The target is a glyoxalase-related protein domain-containing protein from Deinococcus, and the sequence used here may be a single domain of it.

Target sequence: MNSDPQSVRDVKARARAIHDELKRQGHADVAYGNCLHQVAVQDGYRNWHTYSAKLRADAGLSKVKRTA

The binder is an antibody Fv, with its heavy chain (HC) and light chain (LC) each numbered sequentially.

Starting design: VH: EVQLVQSGAEVKKPGSSVKVSCKASGGSVKYNAINWVRQAPGQGLEWMGGIITIFRNINYAQKFQGRVTITADESTSTAYMELSSLRSEDTAVYFCARNTDDDPLVLDIWGQGTMVTVSS VL: QSVLTQPPSASGTPGLRVTISCSGSSSNIGLFGVNWYQHLPGTAPKLLIHSNSKRASGVPDRFSGSKSGTSASLAISGLQSEDEADYYCAAQDIDGDPIVFGGGTKLTVL

The site spans helices and loops. Initially, HC loops cover target I18, L22, H27, N34, H37 and their neighbours, the LC meets target R46, N47 and T50, and both chains reach target H49. All structures and binding outcomes here come from computation, not experiment.

## Variant 1

HC Y31P, T100I and L105Y together are predicted to impair binding severely. In the parent, the best design so far, HC Y31 rests against target H27, D29 and V30, and its backbone hydrogen-bonds to target N34. The other two positions contribute little contact. Proline may distort the loop, but the variant cannot be placed reliably, leaving the cause uncertain.

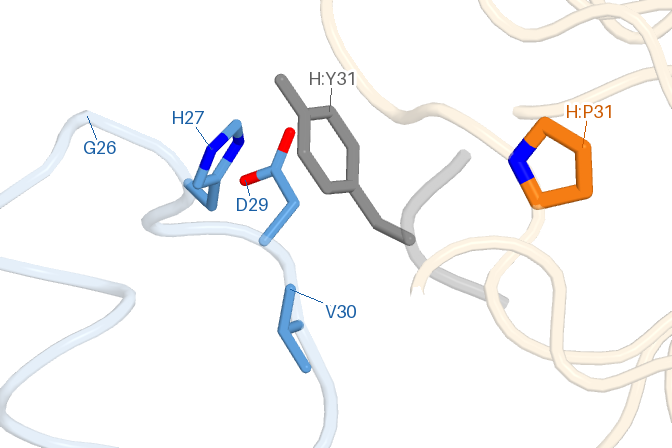
HC Y31P overlaid on the parent's pose near target H27, D29 and V30, with the old side chain gray, the new one orange and target residues blue. Each close-up shows one of several predicted models, with close polar atoms joined by dashes; only those that persist from model to model count as bonds in the text.

## Variant 2

With HC F55L and LC D93Y, predicted binding is greatly reduced. The parent's HC F55 lies against target I18, L22, N34, C35 and Q38, while the LC D93 backbone bonds to target R46. Leucine may cover that partly hydrophobic patch less fully than a ring, though no dependable structure emerges to separate the two mutations' effects.

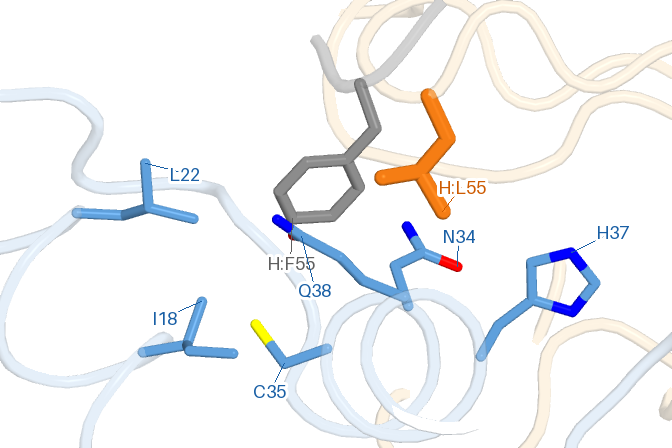
HC F55L beside target I18, L22, N34, C35 and Q38.

## Variant 3

The pair HC N57Y and D101F underperforms in silico. The tyrosine gains packing against target H37 and V41 and a hydrogen bond to the target R46 backbone. The phenylalanine meets target A31 and Y32, and backbone bonding extends from target G33 to Y32. However, HC I54 loses target H27 and LC Q92 loses target R46, which may outweigh the local gains.

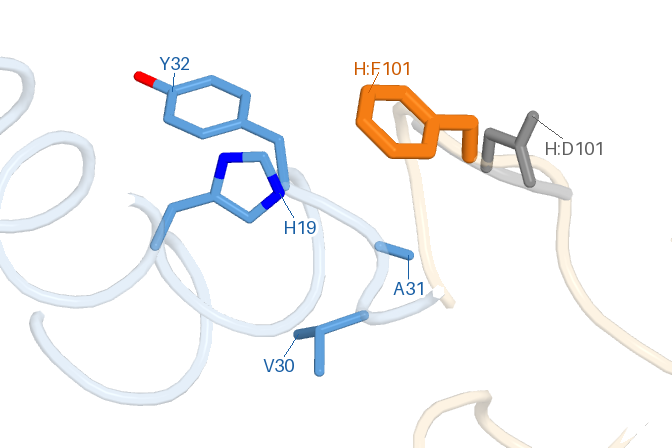
HC D101F near target V30, A31 and Y32.

## Variant 4

HC P104S is predicted to improve binding. Proline only packs against target H37, whereas serine also hydrogen-bonds to it. Nearby, HC D101 adds a backbone bond to target Y32 and HC L105 settles against target H49, suggesting that the loop fits better without proline's rigid ring. This variant becomes the parent.

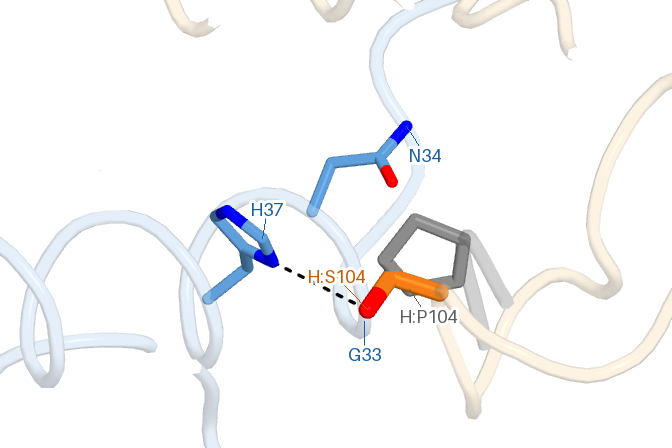
HC P104S with target G33, N34 and H37.

## Variant 5

Adding LC Q92D and I99L gives what is expected to be a stronger binder. The glutamine hydrogen-bonds to target R46, N47 and T50; aspartate forms a salt bridge with R46 and bonds to N47 and H49. LC position 99 makes no lasting contact either way, so charge pairing is the likelier explanation. Both mutations carry forward, although HC S104 loses its hold on target H37.

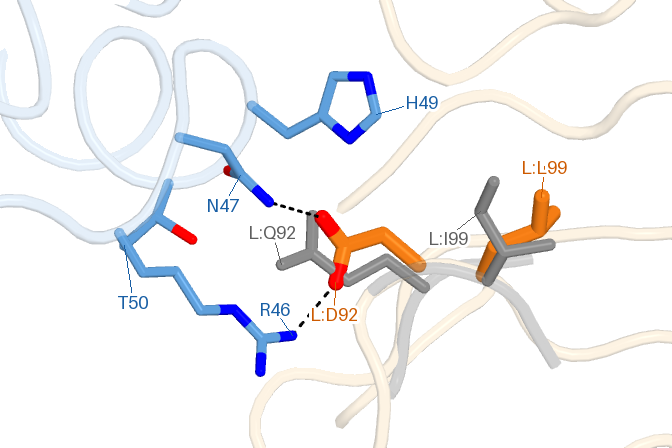
LC Q92D and I99L with target R46, N47, H49 and T50.

## Variant 6

Combining HC N32K with I52A sharply reduces predicted binding. In the parent, HC N32 only grazes target D29, A31 and N34, while HC I52 sits against target N34 and H37. Alanine could leave a gap and lysine could crowd the interface, but there is no trustworthy pose to check either idea.

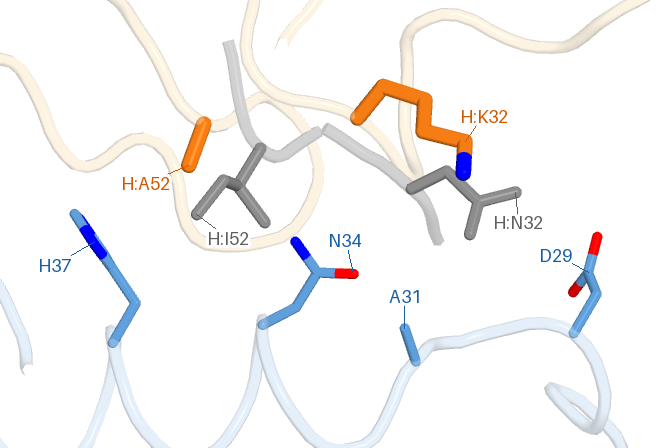
HC N32K and I52A near target D29, A31, N34 and H37.

## Variant 7

HC I52L, HC L105D and LC I94L underperform badly in silico. Both new leucines keep their predecessors' contacts. At HC 105, aspartate trades packing against target N47 for a hydrogen bond, while HC D101 loses its backbone bond to target Y32 and LC D92 its packing against target H49. Partly burying another negative charge here may be costly.

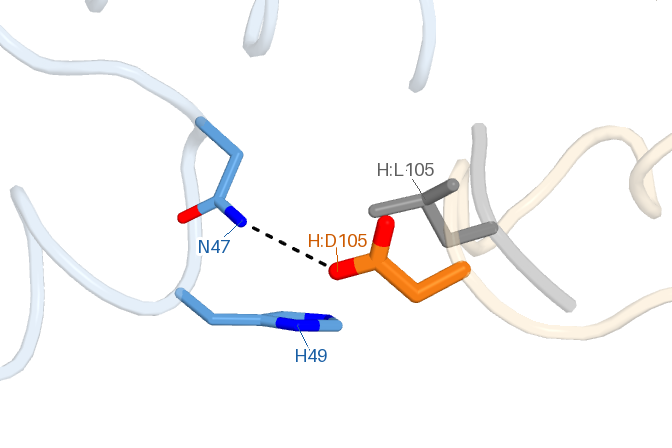
HC L105D beside target N47 and H49.

## Variant 8

With just HC I52L and L105D, the design is again expected to be a much weaker binder, so the drop does not require LC I94L. HC L52 misses target H37, and HC D105 merely brushes target H49. Hydrogen bonds from HC N99 and D101 to target Y32, G33 and N34 disappear. Either mutation, or both, could be unsettling the third HC loop.

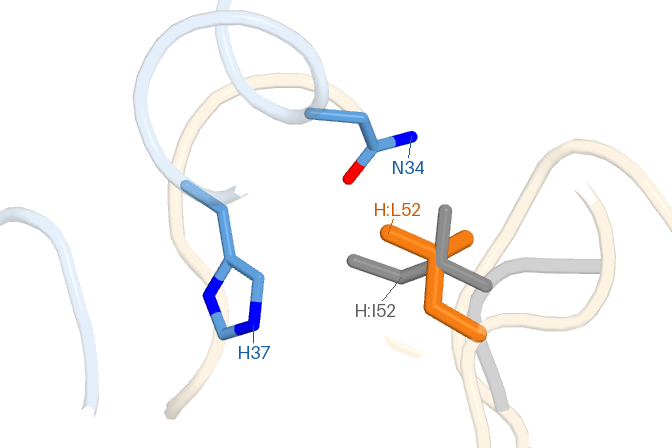
HC I52L beside target N34 and H37.

## Variant 9

HC N57T with LC I94L and D97N leaves predicted binding essentially unchanged. Threonine replaces packing against target H37 with a hydrogen bond to target Q38, and HC I54 loses target L22, plausibly an even trade. Both LC positions stay at the fringe of the interface. The parent is retained.

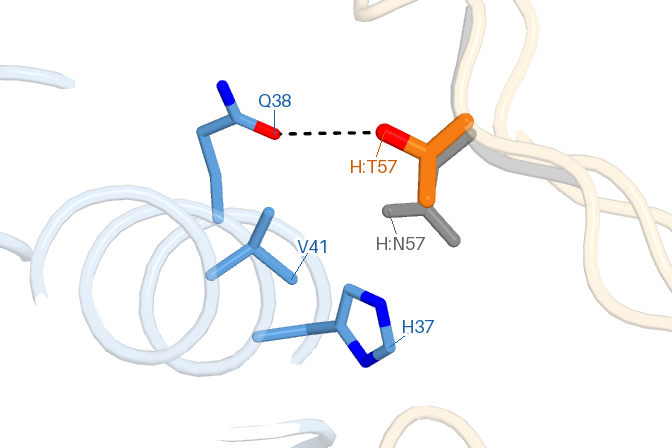
HC N57T near target H37, Q38 and V41.

## Variant 10

LC P98A alone is predicted to impair binding greatly. Proline lies against target R46, and alanine loses that contact. The backbone bonds from LC D93 and G96 to the same arginine also vanish, despite new packing by LC I94 and D97. This proline probably shapes the loop so that its backbone can cradle the arginine.

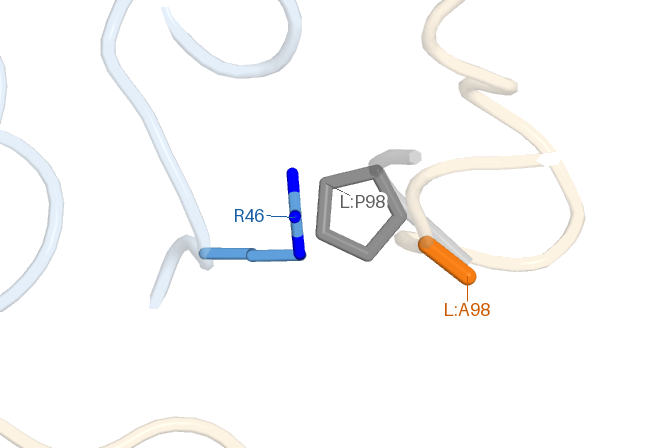
LC P98A at target R46, with the parent overlaid on the variant's pose.

## Variant 11

Predicted binding falls steeply with HC A33I and LC D97N. Isoleucine makes fuller contact with target N34, but HC D101 loses its backbone bonds to target Y32 and G33. LC D97N remains peripheral and is tolerated in variant 9, so the likelier cause is the bulkier isoleucine displacing a neighbouring loop.

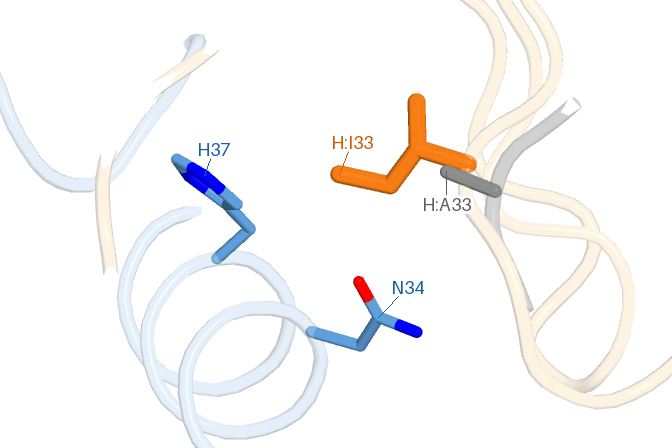
HC A33I beside target N34 and H37.

## Variant 12

LC D92E is expected to give a weaker binder. Glutamate keeps the salt bridge to target R46 and the bonds to target N47 and H49, even adding one to T50. Yet it no longer packs against H49, and HC F55 and N57 each lose packing. Since charge is conserved, the extra length probably spoils the fit.

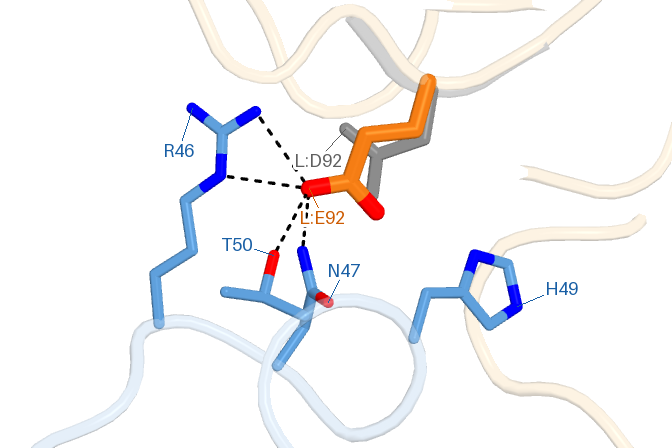
LC D92E among target R46, N47, H49 and T50.

## Variant 13

HC Y31L, N57L and N59S together outperform the parent in silico. HC L31 gives up a hydrogen bond to target H27 but lies against H27, D29 and V30 and keeps the backbone bond to N34. HC L57 extends packing from target H37 to Q38 and V41, while HC S59 has no steady contact. HC R98 gains a salt bridge to target D29, and HC S104 regains target H37. Broader nonpolar contact may help, though no mutation is tested alone. All three enter the parent.

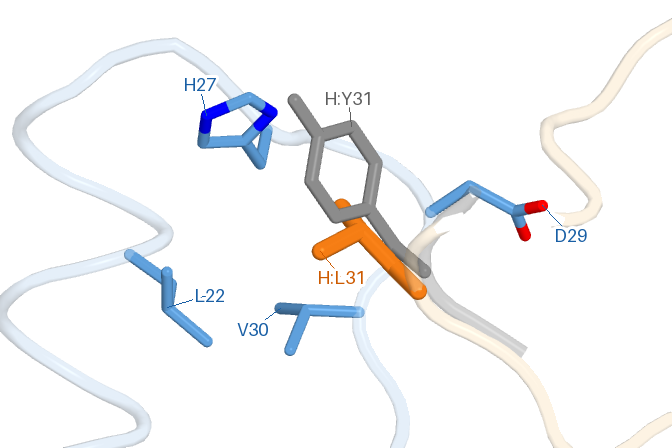
HC Y31L near target L22, H27, D29 and V30.

## Variant 14

After HC K30L, predicted binding is about the same. The lysine scarcely reaches target H27, whereas leucine meets target D29 and V30, and HC S28 and N32 gain packing nearby. Meanwhile, HC L31 loses its contacts with target H27, V30 and N34. Gains and losses appear to cancel, and the parent stays.

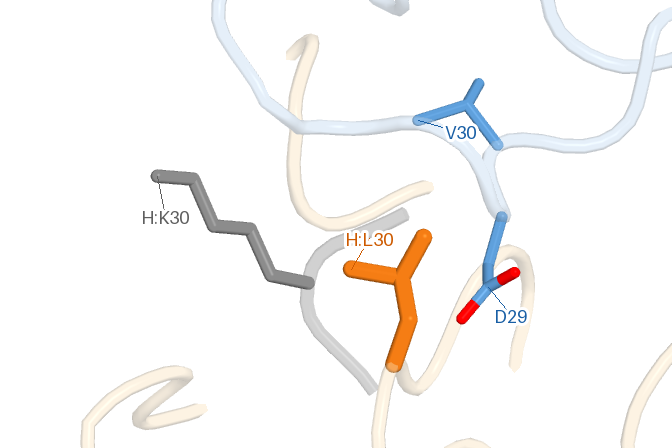
HC K30L by target D29 and V30, with the parent overlaid on the variant's pose.

## Variant 15

HC D103T, HC S104N and LC F32L greatly reduce predicted binding. Threonine loses the aspartate's hydrogen bond to target H49, asparagine leaves target N34 and H37 for H49, and leucine lacks the ring's contact with target T50. HC L31 also loosens its grip. Any of these losses could contribute.

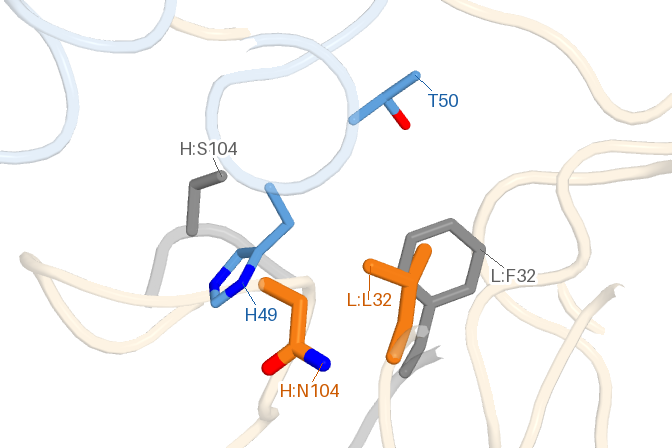
HC S104N and LC F32L by target H49 and T50, with the parent overlaid on the variant's pose.

## What the target wants

The best design is variant 13, carrying HC Y31L, N57L, N59S and P104S with LC Q92D and I99L. It is expected to be a much stronger binder than the starting design, and its interface is modelled with confidence.

Final design: VH: EVQLVQSGAEVKKPGSSVKVSCKASGGSVKLNAINWVRQAPGQGLEWMGGIITIFRLISYAQKFQGRVTITADESTSTAYMELSSLRSEDTAVYFCARNTDDDSLVLDIWGQGTMVTVSS VL: QSVLTQPPSASGTPGLRVTISCSGSSSNIGLFGVNWYQHLPGTAPKLLIHSNSKRASGVPDRFSGSKSGTSASLAISGLQSEDEADYYCAADDIDGDPLVFGGGTKLTVL

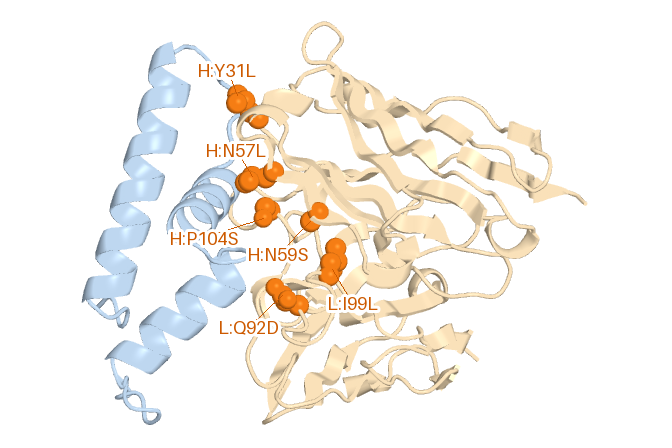
The final complex, with the target pale blue, the binder pale orange and side chains that differ from the start as orange spheres.

Around target R46, the predictions favor a short acidic side chain at LC 92 and proline at LC 98, with backbone bonds from LC D93 and G96. At target H37, they favor small, polar serine over proline at HC 104. Single mutations support these preferences.

Combined mutations suggest the rest: phenylalanine at HC 55 against target I18 and L22, isoleucine at HC 52 against target N34 and H37, and leucines at HC 31 and 57 against target V30 and V41, respectively. Target H49 appears to suit a hydrogen-bonding aspartate at HC 103, flanked by hydrophobic HC L105 and LC F32.

The predictions argue against glutamate at LC 92 and alanine at LC 98 and, less directly, against proline at HC 31, bulk at HC 33 and aspartate at HC 105. They favor keeping the backbone bonds from HC D101 to target Y32 and G33, and the LC's hold on target R46, over adding side-chain contacts at their expense.